Interviewer: The target is a bacterial cold-shock protein: MATGTVKFFNDQKGFGFIKPEDGSNDVFVHRSNIETADQTLFDNQRVEFELGEGRKGPEAKNVRPL

The starting binder is an antibody Fv: VH: EVKLVESGGGLVKPGGSLKLSCAASGFTFSDYNMSWVRQTPEKRLEWVATINYDGSKIYSLDSVKGRFTFFRDNARNTLYLQMSSLRSEDTAMYFCSRKDPGIGLAYWGQGTLVTVSS VL: DVLMTQTPLSLPVGLGDQASISCRSSQSLSASEGNYRLEWYLQKPGQSPKLLIYKGSNRASGVPDRFSGSGSGTDFTLKISRVEAEDLGVYYCFQTLRRLATFGGGTKLEIK

Predicted complex (target, then binder):
């Protein structure tokens, strides 16, 4: 369970990056891991997430707005 | 151009089952998340579920979990809702809608009526 | 769950009048500063709902500029500057920020 701020999210391509609050490296997020009815995120949105592994490296899982 | 047509509604007794379909045309169906929204006889709108573009993630009302199954067939441009264990409170006009990213529910079908009555 | 409360439930107006419809949410709908996950829909008699406003204030494609949305946080307003006969129907607010999306109870705009 980590928290962070959405750096950006590209609605068309369905992905973005989260800047973790603890100062660690930015984390990739795909829309399939966004737990909202809208399945999207917005720049500067505060979120909680689980750090996991995706095919291309670290990936945010179970992303929820705060 | 964008067209959504729901079908499969009808009259069923409590505990019964129905399968709703939503035929899509005029856009690349597999690019879009789709939603089911229902309208009760009292004219209240309720969001029921959203299924993502490839069908791998589904978010739905807690009250329908375990009773409603949501899926899509992208090869046939069709969205499905399999309902079971139907209750009187499931009586509604059921709409499918296309979610436009960053915008909302921009396109709706005409709806299909489900009536659950003894 | 986010409770969405619309007022009034019924709004009788004369053609050409201004109309104002309120939507209050039990939780903030701010995704980030200036970015609100609040939409307005109109359902005309015998029709499906149609998107009017998204992100609190942005008009959807084809929506006349007499419709305007405003507000922030938990309080949102839809205004119609000069009501026309084609504007009659039921207006719903809708939020998608949280896990479960929710509609307001609706406001019926009708002729005096």
């Amino acid at each position: 369970m980590a928290t962070g701020t959405v750096k950006f999210f590209n609605d068309q391509k369905g992905f973005g990056f989260i800047k973790p609050e603890d100062g660690s490296n930015d984390v990739f997020v795909h829309r399939s891991n966004i737990e909202t009815a809208d399945q999207t995120l917005f720049d500067n949105q505060r979120v909680e997430f689980e750090l996991g592994e995706g095919r291309k490296g670290p990936e945010a899982k179970n992303v929820r707005p705060l | 151009e964008v067209k959504l047509v729901e079908s499969g509604g009808g009259l069923v007794k409590p505990g019964g089952s129905l399968k709703l379909s939503c035929a899509a045309s005029g856009f690349t169906f597999s690019d879009y998340n789709m939603s089911w929204v229902r309208q009760t006889p009292e004219k209240r709108l309720e969001w029921v579920a959203t299924i993502n573009y490839d069908g791998s993630k589904i978010y739905s009302l807690d009250s329908v979990k375990g009773r409603f199954t949501f899926f899509r067939d992208n090869a046939r441009n069709t969205l499905y809702l399999q309902m079971s264990s139907l209750r009187s409170e499931d009586t509604a006009m059921y709409f499918c809608s296309r979610k436009d990213p960053g915008i909302g529910l921009a396109y709706w079908g005409q709806g299909t009526l489900v009536t659950v009555s003894s | 769950d986010v409770l969405m409360t619309q007022t009034p439930l019924s709004l009788p107006v004369g053609l050409g009048d201004q109309a104002s419809i309120s939507c209050r949410s039990s939780q903030s709908l701010s995704a980030s500063e200036g970015n609100y996950r609040l939409e307005w829909y109109l359902q005309k008699p015998g029709q499906s709902p149609k998107l009017l406003i998204y992100k609190g204030s942005n008009r959807a494609s084809g929506v006349p500029d007499r419709f305007s949305g405003s507000g922030s946080g938990t309080d949102f307003t839809l205004k119609i500057s000069r009501v026309e006969a084609e504007d009659l129907g039921v207006y719903y607010c809708f939020q998608t920020l949280r896990r479960l999306a929710t509609f307001g109870g609706g406001t019926k705009l009708e002729i005096k």

Where is the site?

Designer: Mostly on loops: the target's stretch from Glu35 to Gln45, plus Asp11, Gln12, Arg31, Arg64 and Pro65. Numbering is sequential along each chain, not by an antibody convention. Every structure and binding effect here is computed, not measured.

Interviewer: Would light-chain alanine 31 to methionine, with light-chain arginine 98 to tyrosine, bind better or worse than the start?

Designer: Worse, by prediction. Neither design can be placed reliably on the target, so contacts offer no explanation. The start remains the current lead.

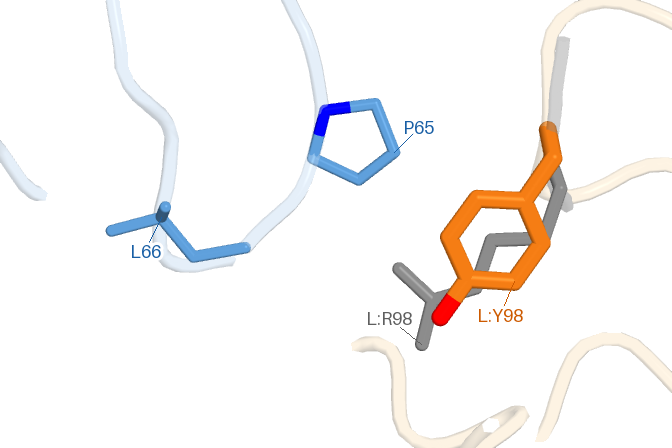
Light-chain arginine 98 to tyrosine, with the old side chain gray, the new one orange, and target Pro65 and Leu66 blue. Dashes in these pictures mark polar contacts in a single prediction; the text counts only contacts that most of the models share.

Interviewer: Tighter or looser binding after light-chain asparagine 35 to leucine?

Designer: Neither, really, in the prediction. The leucine, in CDR-L1, rests against target Phe42. That is a reasonable hydrophobic pairing, but it brings no clear advantage and isn't kept.

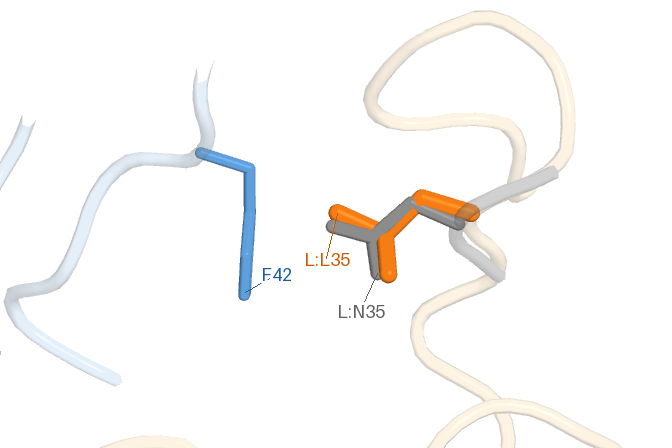
Light-chain asparagine 35 to leucine, with target Phe42.

Interviewer: Does light-chain serine 32 to threonine, with light-chain arginine 99 to valine, reduce binding?

Designer: No, predicted binding rises greatly. Where the start had no dependable placement, Thr32 in CDR-L1 now lies against target Gln45, and Val99 in CDR-L3 against target Glu35 and Thr36. Compact, branched side chains may suit these surfaces, though I can't divide the credit. This becomes the current lead.

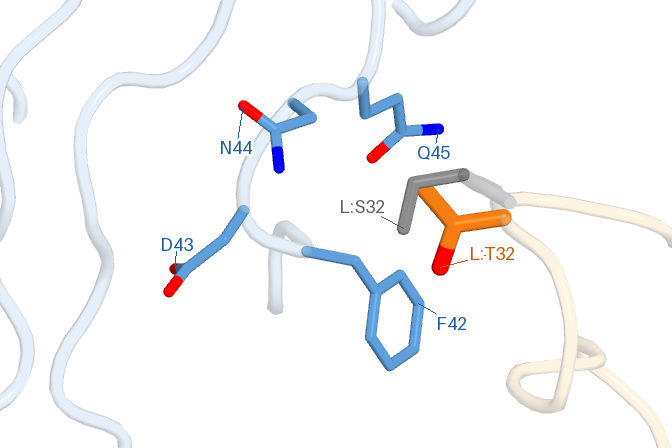
Light-chain serine 32 to threonine, with target Phe42 through Gln45.

Interviewer: Would heavy-chain tyrosine 53 to threonine, with light-chain threonine 96 to valine, be a gain or a loss?

Designer: A predicted loss, so both are dropped. Thr96 in CDR-L3 hydrogen-bonds to target Asp38 and, backbone to backbone, to target Ala37. Valine has a similar shape but no hydroxyl, and touches both residues without those bonds. That may be the cost, although position 53 in CDR-H2 also loses its faint contact with target His30 and Arg31.

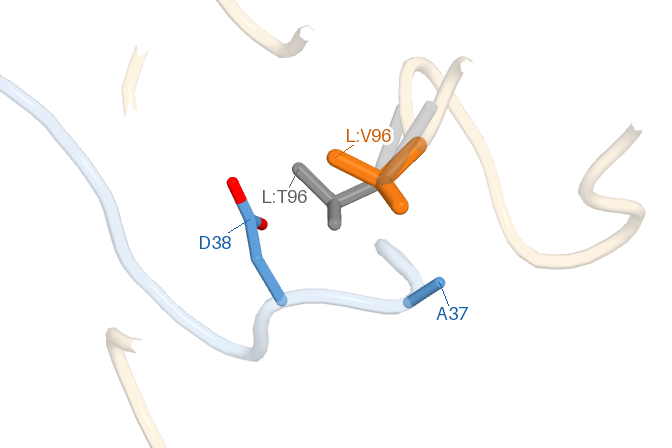
Light-chain threonine 96 to valine, with target Ala37 and Asp38.

Interviewer: Could heavy-chain tyrosine 53 to glutamine, with light-chain alanine 31 to asparagine, boost binding?

Designer: No, it is expected to reduce binding sharply. Ala31 in CDR-L1 sits against target Phe42, whereas the more polar asparagine finds no lasting partner. Heavy-chain position 53 again loses touch with the target, so either mutation could be responsible. The current lead stands.

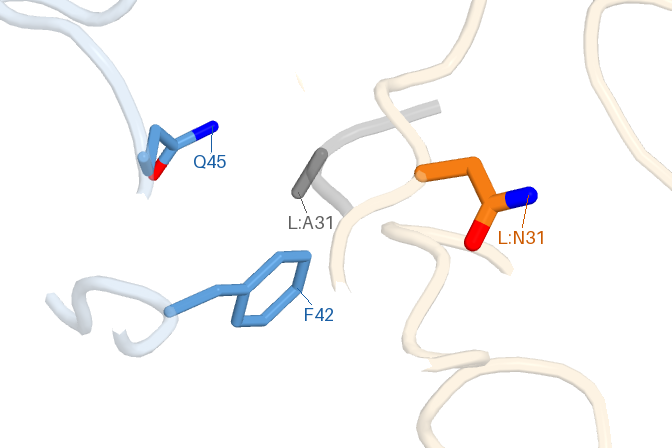
Light-chain alanine 31 to asparagine, with target Phe42 and Gln45.

Interviewer: How does binding shift, if at all, with light-chain threonine 32 to glutamine?

Designer: Steeply downward, as modelled. The residue trades target Gln45 for Asp43, and light-chain Arg37 stops leaning on target Thr36. The longer side chain seems to fit this spot poorly, and threonine stays.

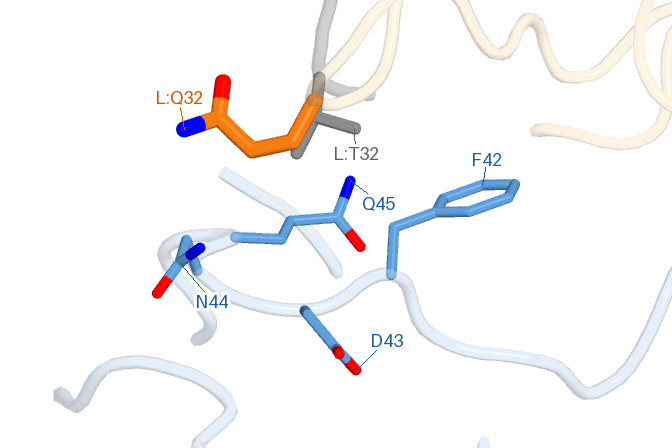
Light-chain threonine 32 to glutamine, with target Phe42 through Gln45.

Interviewer: Would heavy-chain glycine 104 to alanine, with light-chain asparagine 58 to lysine, bind better or worse than the current lead?

Designer: Better, by prediction, and both carry forward. Gly104 in CDR-H3 has no stable contact, while alanine, with its added methyl, reaches target Ala37. Position 58 in CDR-L2 makes no lasting contact either way, so alanine is the more visible explanation, though it isn't isolated. Elsewhere, light-chain Arg37 gains a hydrogen bond to target Thr36, while light-chain Thr32 slips off target Gln45.

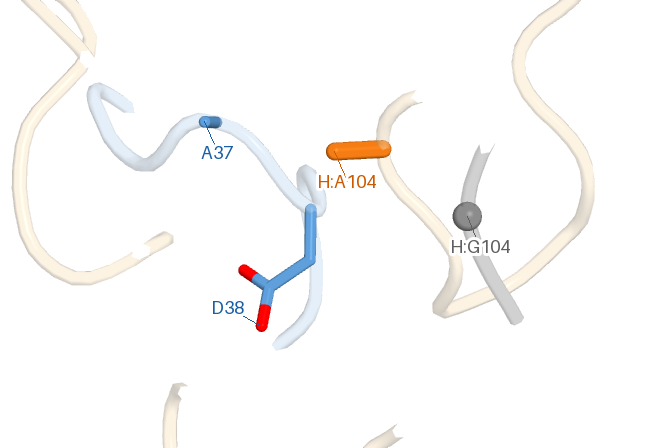
Heavy-chain glycine 104 to alanine, with target Ala37 and Asp38 and the old binder laid onto the new pose.

Interviewer: Tighter or looser after heavy-chain lysine 57 to arginine?

Designer: Computed binding is about the same. Both side chains, in CDR-H2, hydrogen-bond to target Asn33. Arginine also comes near the like charge of target Lys61, with no evident net cost. Lysine stays.

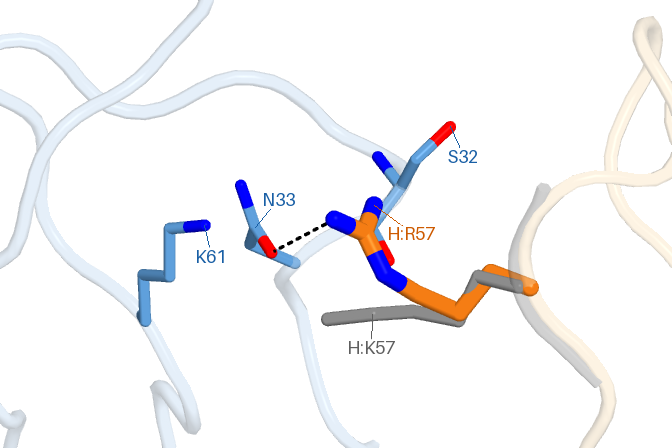
Heavy-chain lysine 57 to arginine, with target Ser32, Asn33 and Lys61.

Interviewer: Does heavy-chain tyrosine 59 to arginine reduce binding?

Designer: Yes, it is predicted to. Tyr59 in CDR-H2 rests on target Glu35, and arginine makes a salt bridge there instead. But light-chain Arg37 loses its hold on target Thr36, and heavy-chain Asp31 its backbone bond to target Arg31. The new charge pair apparently doesn't repay the rearrangement, and tyrosine is retained.

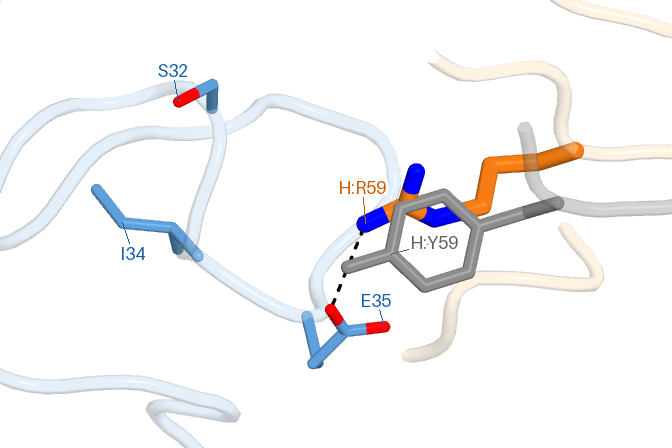
Heavy-chain tyrosine 59 to arginine, with target Ser32, Ile34 and Glu35.

Interviewer: Would heavy-chain glycine 102 to leucine be a gain or a loss?

Designer: A modelled loss. Gly102 in CDR-H3 only grazes target Asp11, Asp38 and Thr40. Leucine presses against Asp11 and Thr40 and bonds to Asp11 through its backbone, but heavy-chain Asp31, Tyr53 and Tyr59 lose contacts. The loop may need glycine's small size or flexibility, and glycine stays.

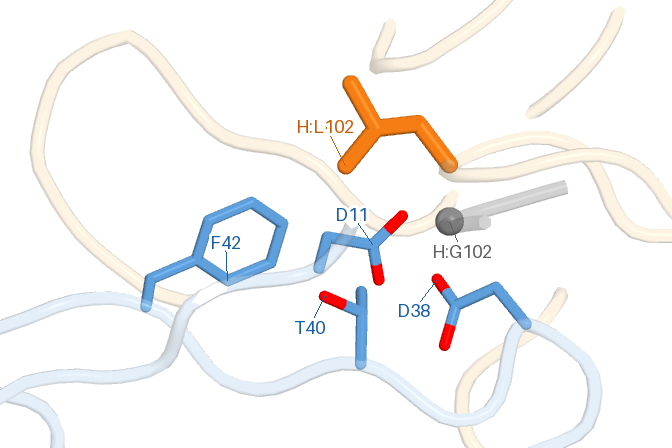
Heavy-chain glycine 102 to leucine, with target Asp11, Asp38, Thr40 and Phe42.

Interviewer: Could light-chain leucine 97 to phenylalanine boost binding?

Designer: No, expected binding falls a long way. Leu97 in CDR-L3 merely brushes target Glu35, Thr36 and Pro65, yet with phenylalanine the binder has no reliable placement. Light contact need not mean there is room for a rigid ring. Leucine is kept.

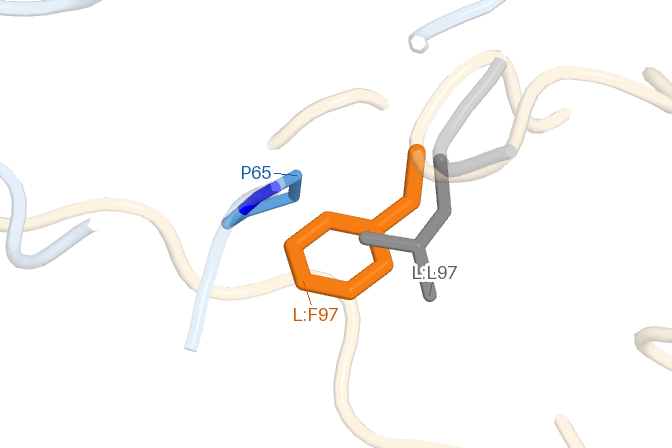
Light-chain leucine 97 to phenylalanine, with target Pro65.

Interviewer: How does binding shift with heavy-chain proline 101 to tryptophan and heavy-chain glycine 102 to histidine?

Designer: Far downward, in the prediction. Tryptophan meets target Asp11 and Gln12 as proline does, and histidine makes the same contacts as the earlier leucine at 102. However, light-chain Lys55 loses its salt bridge to target Asp11, and heavy-chain Lys99 its bond to the backbone of target Ala37. Extra bulk in CDR-H3 may displace useful interactions. Neither mutation is kept.

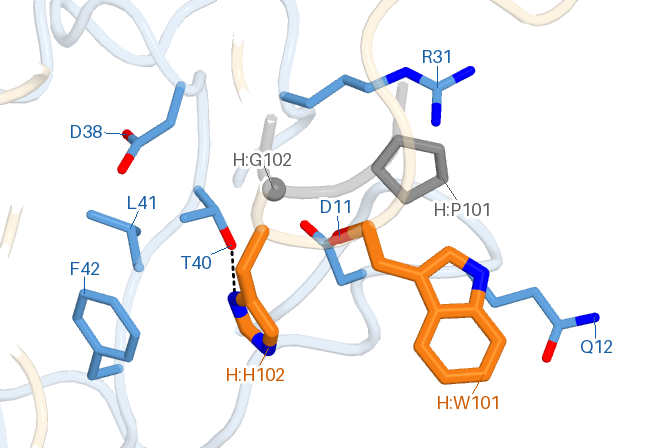
Heavy-chain proline 101 to tryptophan and glycine 102 to histidine, with target residues including Asp11, Gln12 and Thr40.

Interviewer: Would light-chain arginine 37 to tyrosine bind better or worse?

Designer: Far better, as computed. Arg37 in CDR-L1 forms a salt bridge with target Asp38 and a hydrogen bond to target Thr36. Tyrosine gives those up but keeps the bonds to the target's Gln45 and Thr40 backbone. Its packing extends beyond Thr36 and Phe42 to Asp38, Thr40, Gln45 and Pro65. A ring tipped with a hydroxyl seems to suit this patch better than a charge does, even though heavy-chain contacts with target His30, Arg31 and Asn33 fall away. This is now the current lead.

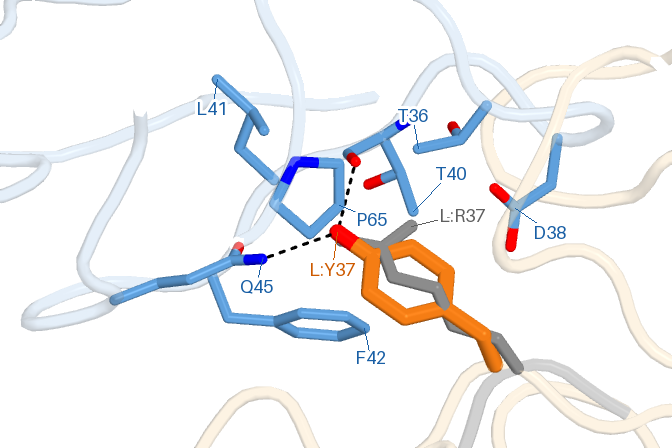
Light-chain arginine 37 to tyrosine, with target residues including Thr36, Asp38, Thr40, Phe42, Gln45 and Pro65.

Interviewer: Tighter or looser after light-chain tyrosine 36 to arginine and light-chain tyrosine 37 to tryptophan?

Designer: Much looser, by prediction. Tryptophan covers most of the same patch but lacks the bonds to target Thr40 and Gln45, suggesting that a ring alone is insufficient. Light-chain position 36 also loses its glancing contact with target Phe42, so the cause may be shared. Both tyrosines stay.

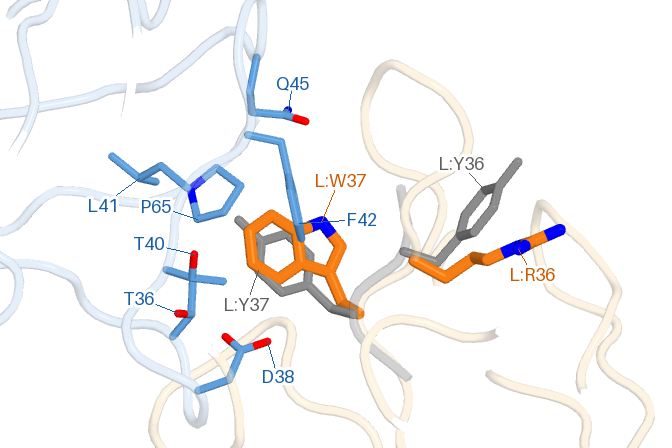
Light-chain tyrosine 37 to tryptophan and tyrosine 36 to arginine, with target residues including Thr40, Phe42 and Gln45.

Interviewer: Does heavy-chain proline 101 to serine, with light-chain asparagine 35 to threonine, reduce binding?

Designer: Yes, modelled binding drops sharply. Serine adds hydrogen bonds to the target's Arg31 and Asp11 backbone but gives up proline's contact with Gln12. Threonine touches target Phe42 just as asparagine does, while light-chain Tyr37 no longer nestles against target Thr40. Losing proline's rigidity or adding a branch in CDR-L1 could each disturb the fit. The current lead is unchanged.

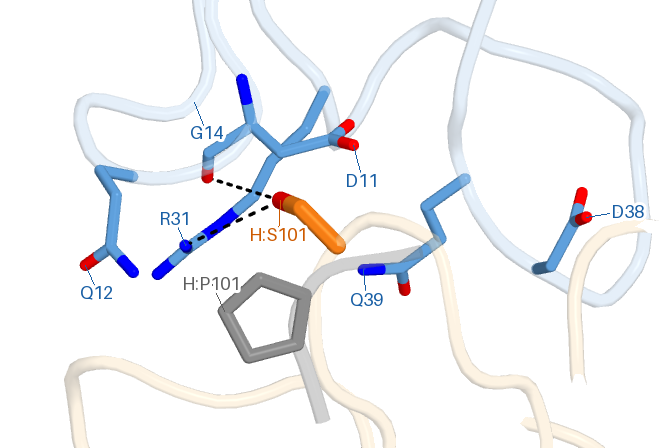
Heavy-chain proline 101 to serine, with target residues including Asp11, Gln12 and Arg31.

Interviewer: Would light-chain asparagine 35 to tyrosine, with light-chain tyrosine 37 to glutamine, be a gain or a loss?

Designer: A large predicted loss, and neither is adopted. In the current lead, Asn35 meets target Phe42 and Tyr37 spans the surrounding patch; this variant has no trustworthy pose to compare. Removing the ring at 37 is a plausible cause, but so is crowding at 35.

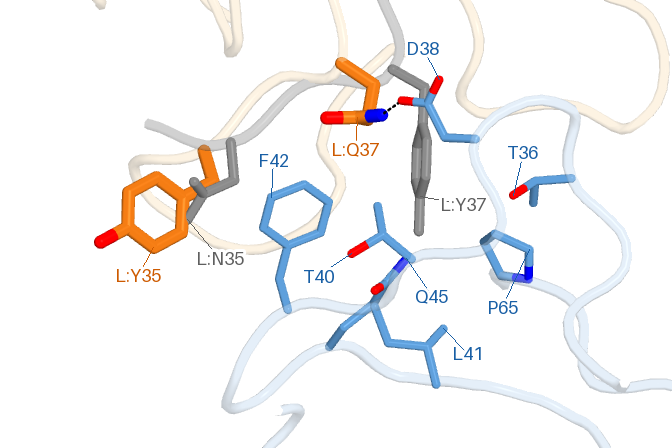
Light-chain tyrosine 37 to glutamine and asparagine 35 to tyrosine, with target residues including Thr40, Phe42 and Gln45.

Interviewer: Could heavy-chain lysine 99 to leucine, with light-chain threonine 32 to serine, boost binding?

Designer: No, binding is expected to weaken greatly. Lys99 in CDR-H3 bonds to the backbone of target Ala37 and lies along target Gln39; leucine, lacking the amino group, only skims Ala37. Serine, without threonine's methyl, leaves target Gln45 and just grazes Phe42 and Asp43. Either loss could matter, and neither mutation carries forward.

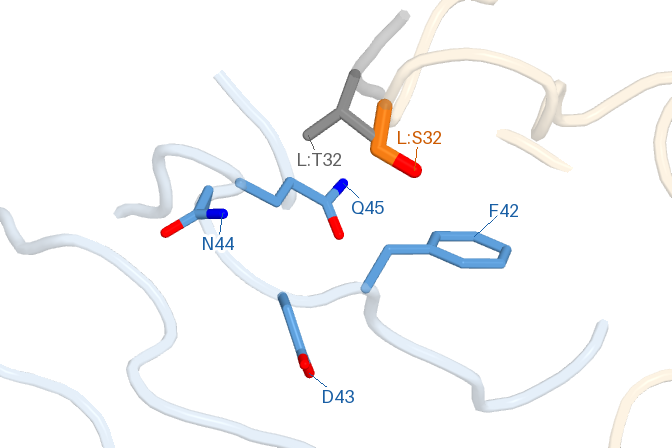
Light-chain threonine 32 to serine, with target Phe42 through Gln45.

Interviewer: Which design comes out best overall?

Designer: The one combining heavy-chain glycine 104 to alanine with light-chain serine 32 to threonine, arginine 37 to tyrosine, asparagine 58 to lysine and arginine 99 to valine. It is predicted to bind far better than the start, with a confidently modelled interface.

Its sequence is: VH: EVKLVESGGGLVKPGGSLKLSCAASGFTFSDYNMSWVRQTPEKRLEWVATINYDGSKIYSLDSVKGRFTFFRDNARNTLYLQMSSLRSEDTAMYFCSRKDPGIALAYWGQGTLVTVSS VL: DVLMTQTPLSLPVGLGDQASISCRSSQSLSATEGNYYLEWYLQKPGQSPKLLIYKGSKRASGVPDRFSGSGSGTDFTLKISRVEAEDLGVYYCFQTLRVLATFGGGTKLEIK

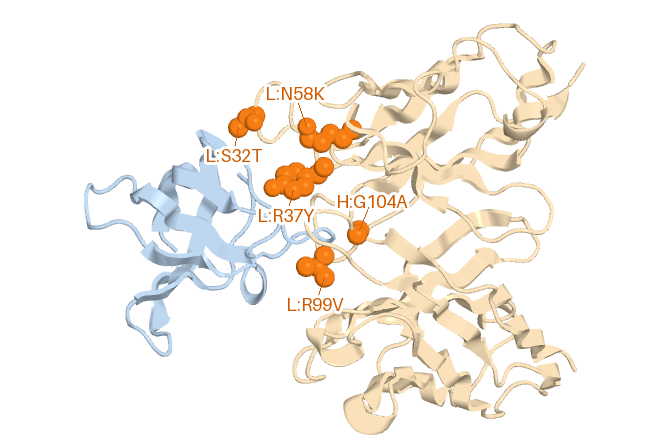
The whole final complex, with the target pale blue, the binder pale orange, and side chains that differ from the start as orange spheres.

Interviewer: So what does this target want from a binder?

Designer: The predictions most clearly favor tyrosine at light-chain 37, covering the target patch around Thr36, Phe42 and Pro65 while hydrogen-bonding to Gln45 and the Thr40 backbone. Beside it, they favor compact light-chain Ala31 and Thr32 at the target's Phe42 and Gln45 surface.

Around target Ala37 and Asp38, they favor hydrogen bonds from light-chain Thr96, the light-chain Arg98 backbone and heavy-chain Lys99, with small heavy-chain Ala104 fitted alongside. Modest aliphatic side chains, light-chain Leu97 and Val99, meet target Pro65 and Glu35 respectively. Target Asp11 takes a salt bridge from light-chain Lys55 and packing from heavy-chain Pro101. Several of these preferences rest on paired mutations or on contacts alone, so they are less certain.

The predictions argue against bulk at heavy-chain 102 or light-chain 97, a long side chain at light-chain 32, and adding a salt bridge or hydrogen bond at the expense of the surrounding fit.